The starting design is a helical minibinder set against a DUF2147 domain-containing protein from unclassified Candidatus Rokubacteria. The target sequence may be just one domain of that protein.

Target: MSMIGASLVVLLGLTAGSAQQPTVDGTWEGTWATGGSRGGLVLRLTQSGERVWGTYDVDGGPAGTLRGLLVKGTLKDDDLTLAGHGRTLFEGRVRGETIVGSYRATKTFKEFYVRRR

Starting design: SEEEEEIDEEMNYIVNELKEVFGSDLAESILLQAKKMARSPLEAAENLLDYLKDNLDVLKFAGGGGASKKAIARLKRLIERLEAFLERRRRRRQ

Folding the sequences together gives this model.
């Protein structure tokens, strides 16, 4: 049997296997913004398959600085959804070293932008 | 008021237990947000209960070893305690 066929399958499998590596694991740091207000945001995420969980820190909001708040959700393709504490909902798109999206905390939706630290 | 002091004392007890299990950052943040998003001590306690339930859901979702099971069990007991406390207060108000 030709090794070319096995090598091609291994290369395609390796790229598919590389796609199985966690893509959002780690610490992401950046900001949220809405209207004339803005603040800091840090996400610390762990991923297993499509399942994602972790914590976030936020500052500059109505409750001031909050740390270590828990979230859980999914990463499907590049679409990240995280929900948890206080009916918080993050919805973002992962693009290489950045995540951009919106989150609802309290009564307003805010835009957020974070990059891998 | 006496009732407000009782509620504040119960919330402080719950939060102190959370600090021992989950650390000060989470526990203090939960309490701060519960109070800031409330118009009364009773509403703050109701918020705290909801936040504890949210945290329990995340812990269960993440899974883990024996330390995680211990944290889950302790959190469940705190939730039950706060539920009973709030139920007693609602009956007084009826």
């Amino acid at each position: 049997m030709s090794m070319i066929g096995a090598s091609l399958v291994v290369l395609l499998g390796l790229t598919a296997g590389s796609a199985q590596q966690p893509t959002v694991d780690g610490t992401w740091e950046g900001t949220w913004a809405t209207g004339g207000s803005r603040g800091g945001l840090v996400l610390r995420l762990t991923q297993s398959g499509e399942r994602v969980w972790g914590t976030y820190d936020v500052d500059g909001g109505p409750a001031g600085t909050l740390r270590g708040l828990l979230v859980k959700g999914t990463l499907k393709d590049d679409d990240l959804t995280l929900a948890g504490h206080g009916r918080t909902l993050f919805e973002g798109r992962v693009r290489g070293e950045t995540i951009v999206g919106s989150y609802r905390a309290t009564k307003t939706f805010k835009e957020f932008y974070v990059r891998r630290r | 008021s006496e009732e407000e002091e009782e509620i504040d004392e119960e919330m402080n007890y719950i939060v102190n237990e959370l600090k021992e299990v989950f650390g000060s950052d989470l526990a203090e943040s939960i309490l701060l947000q519960a109070k800031k998003m409330a118009r009364s001590p009773l509403e703050a306690a109701e918020n705290l209960l909801d936040y504890l339930k949210d945290n329990l859901d995340v812990l269960k979702f993440a899974g883990g070893g024996g330390a995680s099971k211990k944290a889950i069990a302790r959190l469940k007991r705190l939730i039950e305690r706060l539920e009973a406390f709030l139920e007693r207060r609602r009956r007084r108000r009826q």

Every structure and binding outcome here is a computer prediction, not a measurement.

The binder lays its second and third helices across the target's strands and adjoining loops. On helix 2, L26 rests against target L69 and L70, S29 hydrogen-bonds to the backbone of target R67, and Q33 hydrogen-bonds to target H85. On helix 3, Y51 and D54 meet the target around H85 and G86, V58 covers target L70, V71 and K72, and F61 and A62 reach target W53. This design is the current lead until a variant displaces it.

## Variant 1

With V58L and A62S, the design comes out far behind in the prediction. No reliable binding pose emerges. Leucine adds bulk over target L70 to K72, and serine puts a hydroxyl where alanine met the ring of target W53. Either could be responsible.

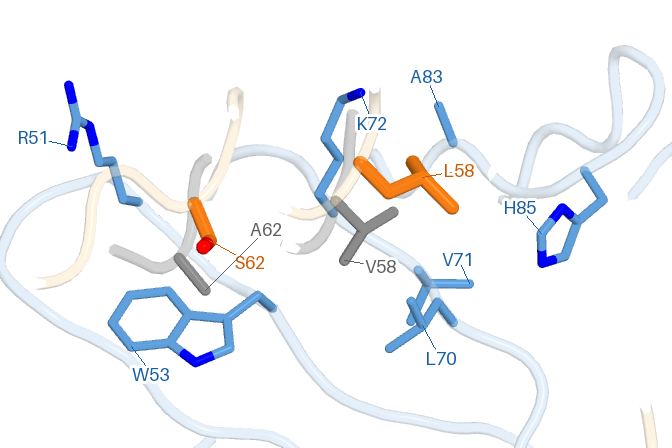
V58L and A62S near target W53, L70 and K72, with old side chains in gray, new ones in orange and target residues in blue. Here and below, any dashes link polar atoms that lie close in one sampled model; the text counts only contacts that most of the models share.

## Variant 2

K36R, F61S and A62V together also land far behind in the prediction. The model cannot place the binder with confidence. Serine gives up the ring that lay against target R51, W53 and K72, while valine, branched near the backbone, suits a helix less well than alanine.

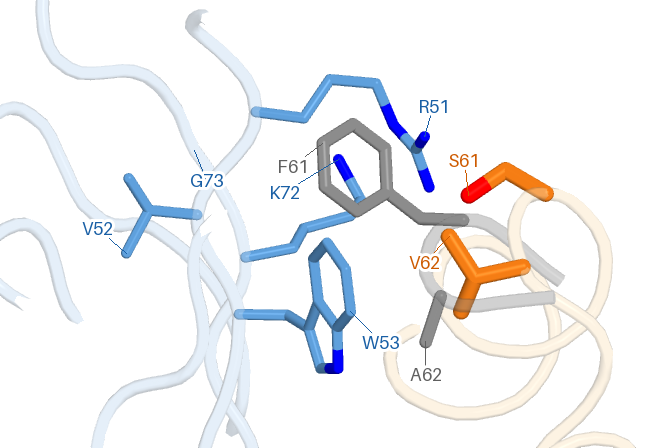
F61S and A62V, laid onto the earlier pose, beside target R51, W53 and K72.

## Variant 3

Combining S29N, L32Y, Y51E and D54N leaves the design far behind the current lead in the prediction. Its pose is unresolved. Binder S29 and L32 both sat against target L66, so larger side chains may crowd that spot, though the helix 3 changes could matter as much.

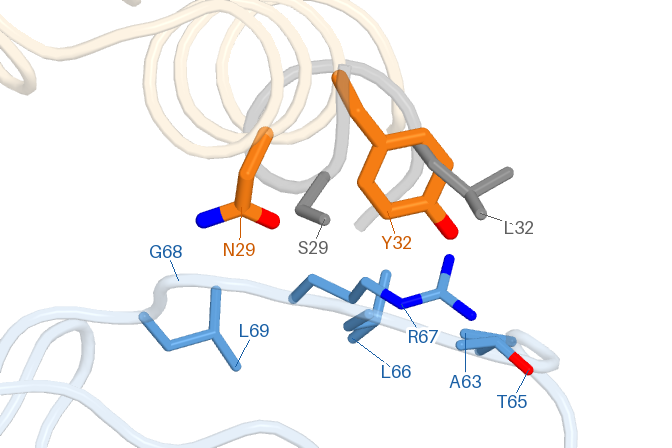
S29N and L32Y near target L66, R67 and L69.

## Variant 4

The prediction puts I30S, L32W, Y51L and F61Y far behind. Without a dependable pose, explanations are tentative: serine withdraws nonpolar surface from target H85, and tryptophan needs much more room beside target L66.

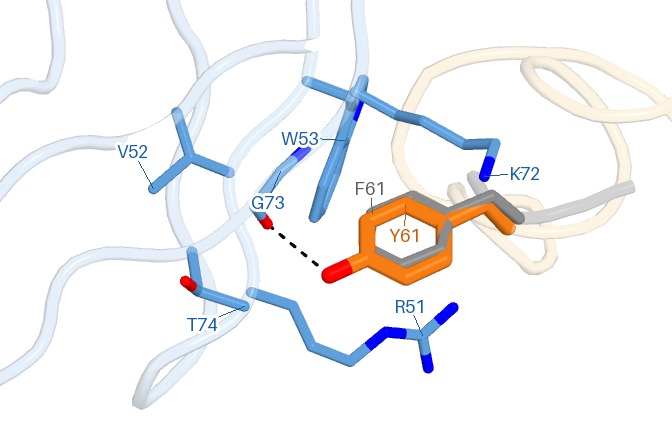
F61Y beside target R51, W53 and K72.

## Variant 5

S29M, Q33L, D54R and A62V come out far behind in the prediction. No convincing complex forms. The replaced S29, Q33 and D54 hydrogen-bonded to the target at R67, H85 and G86 respectively, and methionine and leucine side chains cannot stand in for such polar groups.

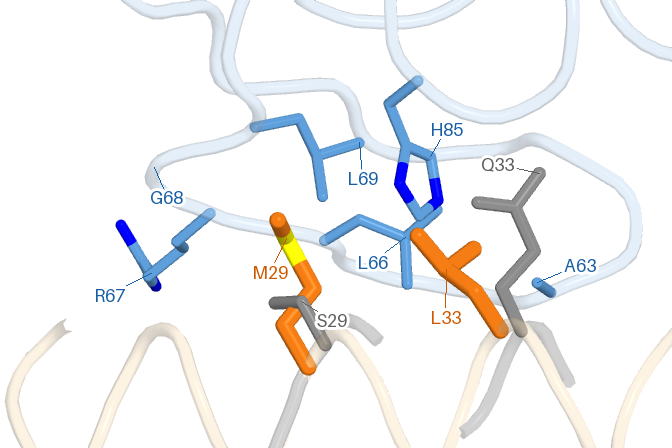
Q33L and S29M, laid onto the earlier pose, near target L66, R67 and H85.

## Variant 6

A variant carrying L26M, I30T and F61V comes out about level in the prediction and is not kept. M26 meets target G68 instead of L69 and L70, and T30 still touches target H85. V61 loses target W53 but retains the K72 contact and its own backbone hydrogen bond to target R51. An aromatic ring at 61 therefore seems dispensable, at least in this combination.

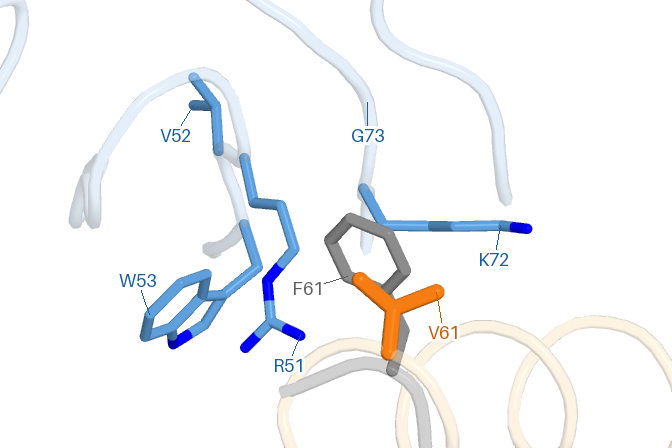
F61V beside target R51, W53 and K72.

## Variant 7

L32E, Q33N, M37V and Y51H put the design behind in the prediction. The binder adopts a different pose. E32 has no lasting contact where leucine met target L66, and V37 leaves target T106 and only grazes A63. N33 bonds to the target's R67 backbone instead of H85, which H51 still touches. Lost nonpolar contact along helix 2 may explain the move.

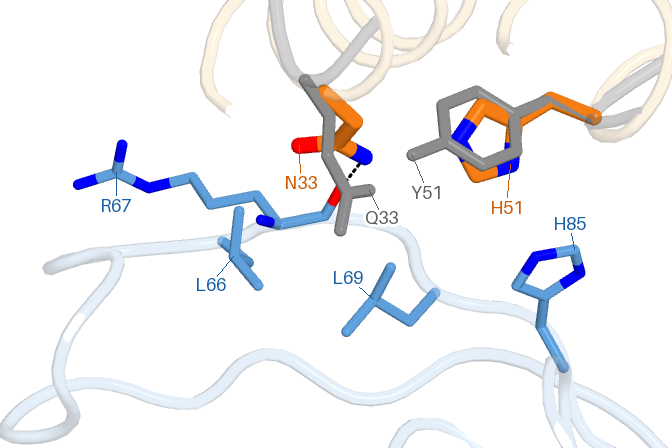
Q33N and Y51H near target L66, R67 and H85, with the old binder laid onto the new pose.

## Variant 8

With Q33F, L59I and F61I, the variant falls far behind in the prediction. Its placement is uncertain. Phenylalanine cannot supply Q33's hydrogen bond to target H85, whereas L59 only brushed target L70. Since valine was tolerated at 61, the missing ring there is an unconvincing explanation by itself.

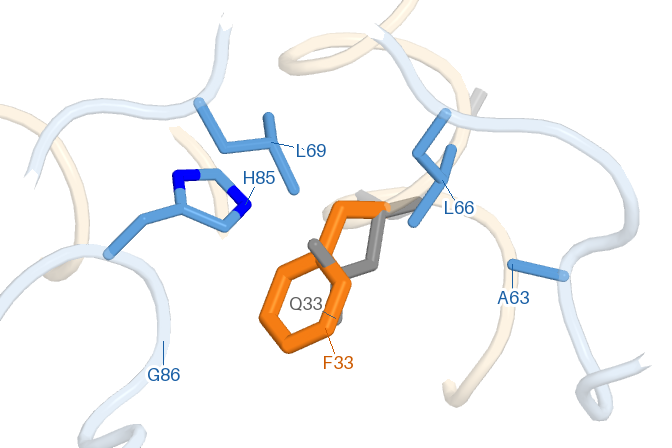
Q33F, laid onto the earlier pose, near target A63, L66 and H85.

## Variant 9

S29D, K36W and D54S likewise finish far behind in the prediction. No pose can be trusted. Aspartate brings charge to serine's place against target L66, tryptophan adds bulk by target A63, and the shorter S54 may not reach the target's G86 backbone.

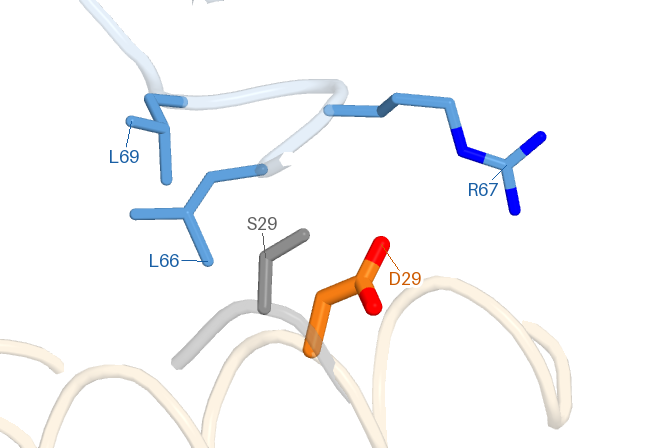
S29D beside target L66, R67 and L69.

## Variant 10

With L26A, Y51N and A62M, the design comes out ahead in the prediction. A26 sits against target G68, and F22 on binder helix 1 now reaches target L70, which L26 used to touch. N51 keeps contact with target H85 but not G86. M62 offers target W53 a longer, flexible nonpolar side chain, a good match for an aromatic face. The credit cannot be divided, and all three changes enter the current lead.

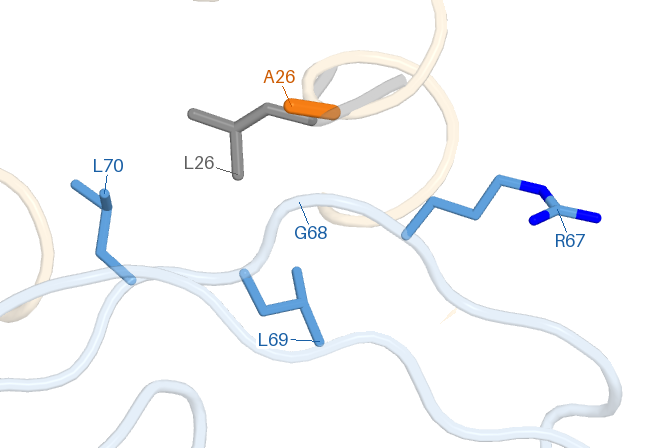
L26A beside target G68, L69 and L70.

## Variant 11

V58L and F61D come out behind the current lead in the prediction. L58 keeps target L70 and K72 but trades V71 for G84, and binder N55 moves off target L70. D61 forms a salt bridge with target K72 and loses W53. The new charge pair evidently does not rescue this combination. Leucine at 58 can hold a pose here, unlike in variant 1.

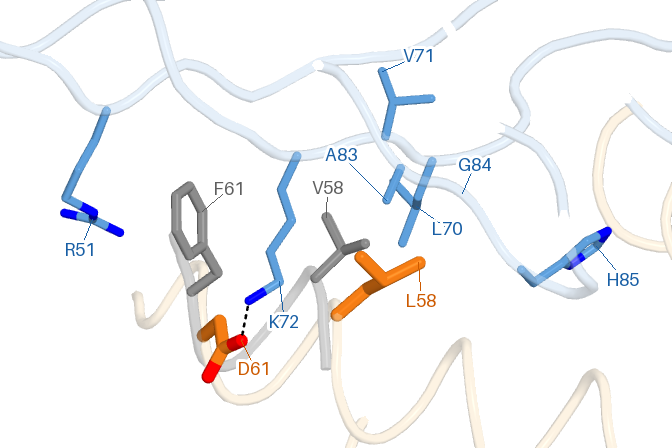
V58L and F61D near target R51, L70, V71 and K72.

## Variant 12

The changes D25G, A26D and F61W drop the design far behind in the prediction. The model finds no credible arrangement. Glycine may loosen helix 2, aspartate puts charge against target G68, and tryptophan may be too large between target R51 and K72.

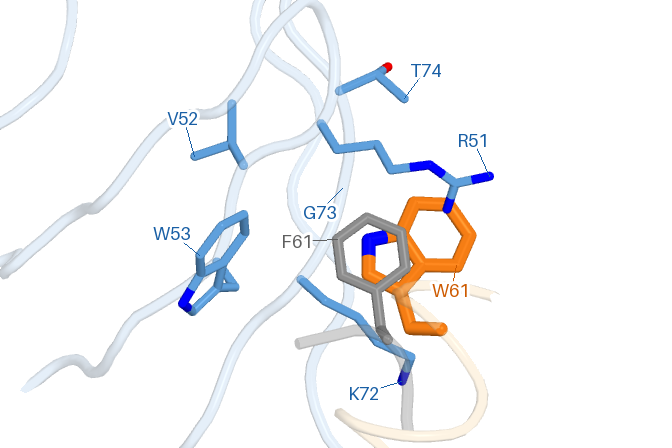
F61W beside target R51, W53 and K72.

## Variant 13

F22I, D25P and M62E end up far behind in the prediction. The binding mode is again unclear. Isoleucine may fall short of target L70, proline can disturb a helix, and glutamate replaces a nonpolar partner of target W53 with a charge.

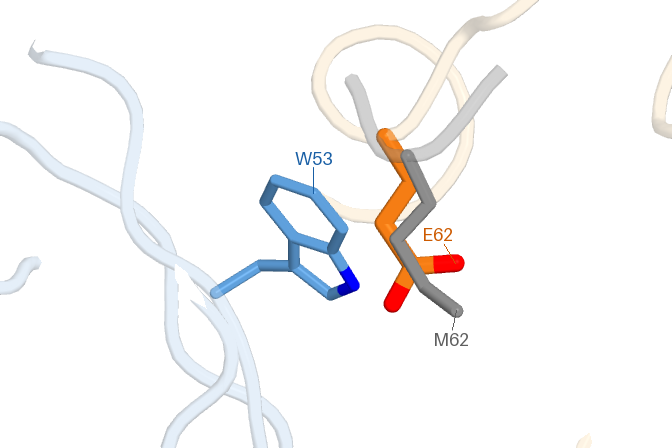
M62E beside target W53.

## Variant 14

Paired, D25E and I30L come out ahead in the prediction. In the current lead, D25 only skims target R67; the longer glutamate lies along it and forms a salt bridge. L30 settles against target L69 and H85, which isoleucine hardly reached. The hydrogen bond to target H85 from binder Q33 disappears, while binder D54 switches its own from target G86 to H85. Better reach plausibly explains the gain, and both changes carry forward.

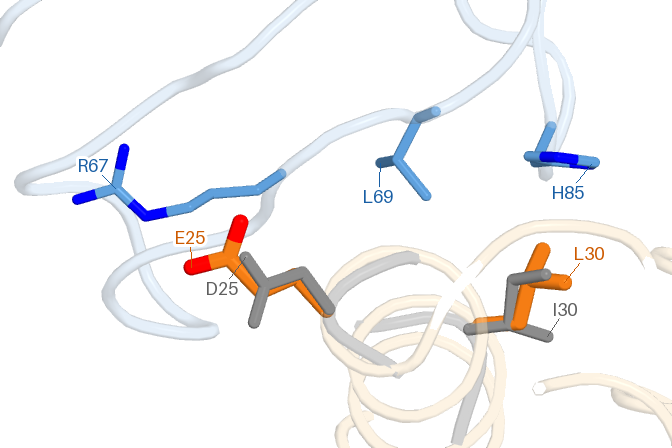
I30L and D25E beside target R67, L69 and H85.

## Variant 15

In the prediction, L32Y, N55R, F61H and M62R come out far behind. No well-defined pose remains. Arginine at 55 replaces a compact hydrogen-bond partner of target H85, and at 62 it brings positive charge near target R51 and K72. Tyrosine again enlarges position 32.

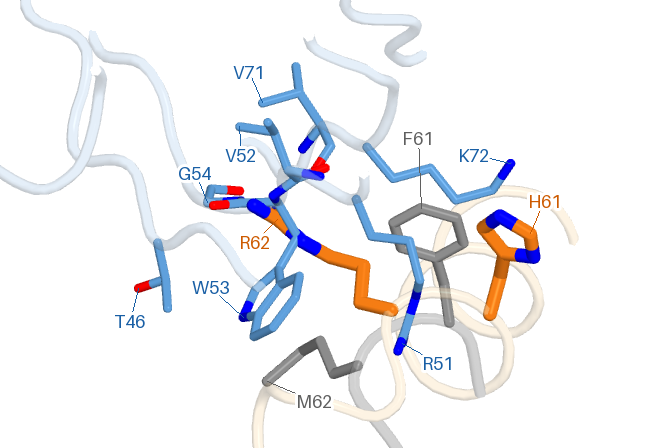
F61H and M62R, laid onto the earlier pose, near target R51, W53 and K72.

## Variant 16

Q33K, M37E, P41A and N55S move the design ahead in the prediction. Where Q33 touched target L66, K33 lies along H85 and hydrogen-bonds to T88. E37 keeps contact with target T106, and S55 preserves the hydrogen bond to target H85 while leaving L70. The backbone of binder N51 gains a bond to that histidine, though binder D54 loses its own and K36 loses one to target P62. Position 41 makes no lasting target contact before or after, so any effect is presumably indirect. All four changes join the current lead.

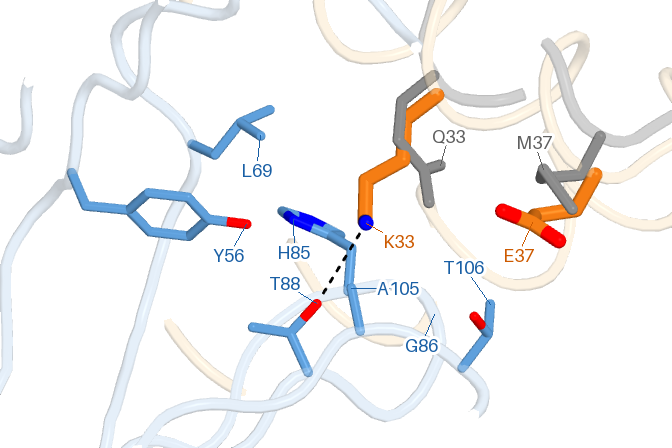
Q33K and M37E near target H85, T88 and T106.

## Variant 17

E37T with V58Y comes out far behind in the prediction. The pose shifts. T37 loses target T106, and Y58 leaves target L70 to K72 for glancing contact with A105 and K110. The salt bridge from binder E25 to target R67 goes too, as do L30's contact with target L69 and N51's bond to target H85. Tyrosine may be too bulky for valine's site, but neither change is tested alone.

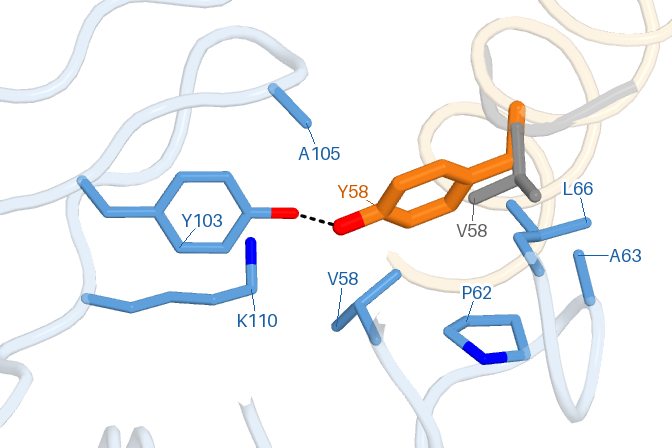
V58Y near target A105 and K110, with the old binder laid onto the new pose.

## What the target favors

Variant 16 is the best design overall, far ahead of the start in the prediction and with a confidently modelled interface.

Final design: SEEEEEIDEEMNYIVNELKEVFGSEAAESLLLKAKKEARSALEAAENLLDNLKDSLDVLKFMGGGGASKKAIARLKRLIERLEAFLERRRRRRQ

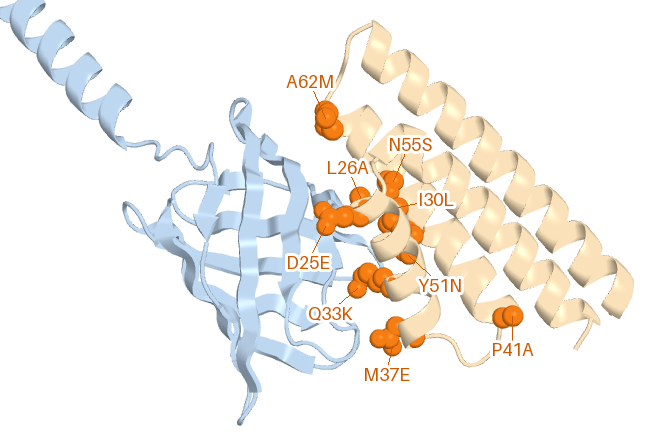
The whole final complex, with the target pale blue, the binder pale orange and side chains that differ from the start as orange spheres.

Because changes always came in groups, individual preferences remain inferences. Along the target strand from L66 to K72, the predictions favor small binder residues at 26 and 29, with S29 bonding to the target's R67 backbone. Nonpolar F22, L30, L32 and V58 cover the strand's leucines, and E25 is long enough to pair with target R67.

Around target H85, the predictions favor compact polar residues, N51, D54 and S55, with the longer K33 reaching target T88. Target W53 is best served by nonpolar M62 and F61, although valine at 61 is tolerated in one combination.

Variants fare poorly in the prediction when they enlarge 29 or 58, put aromatics or glutamate at 32, place charge at 61 or 62, or introduce glycine or proline at 25. The predictions favor close-fitting nonpolar side chains over the target's leucines and tryptophan, small polar ones by its histidine, and an acid within reach of its R67.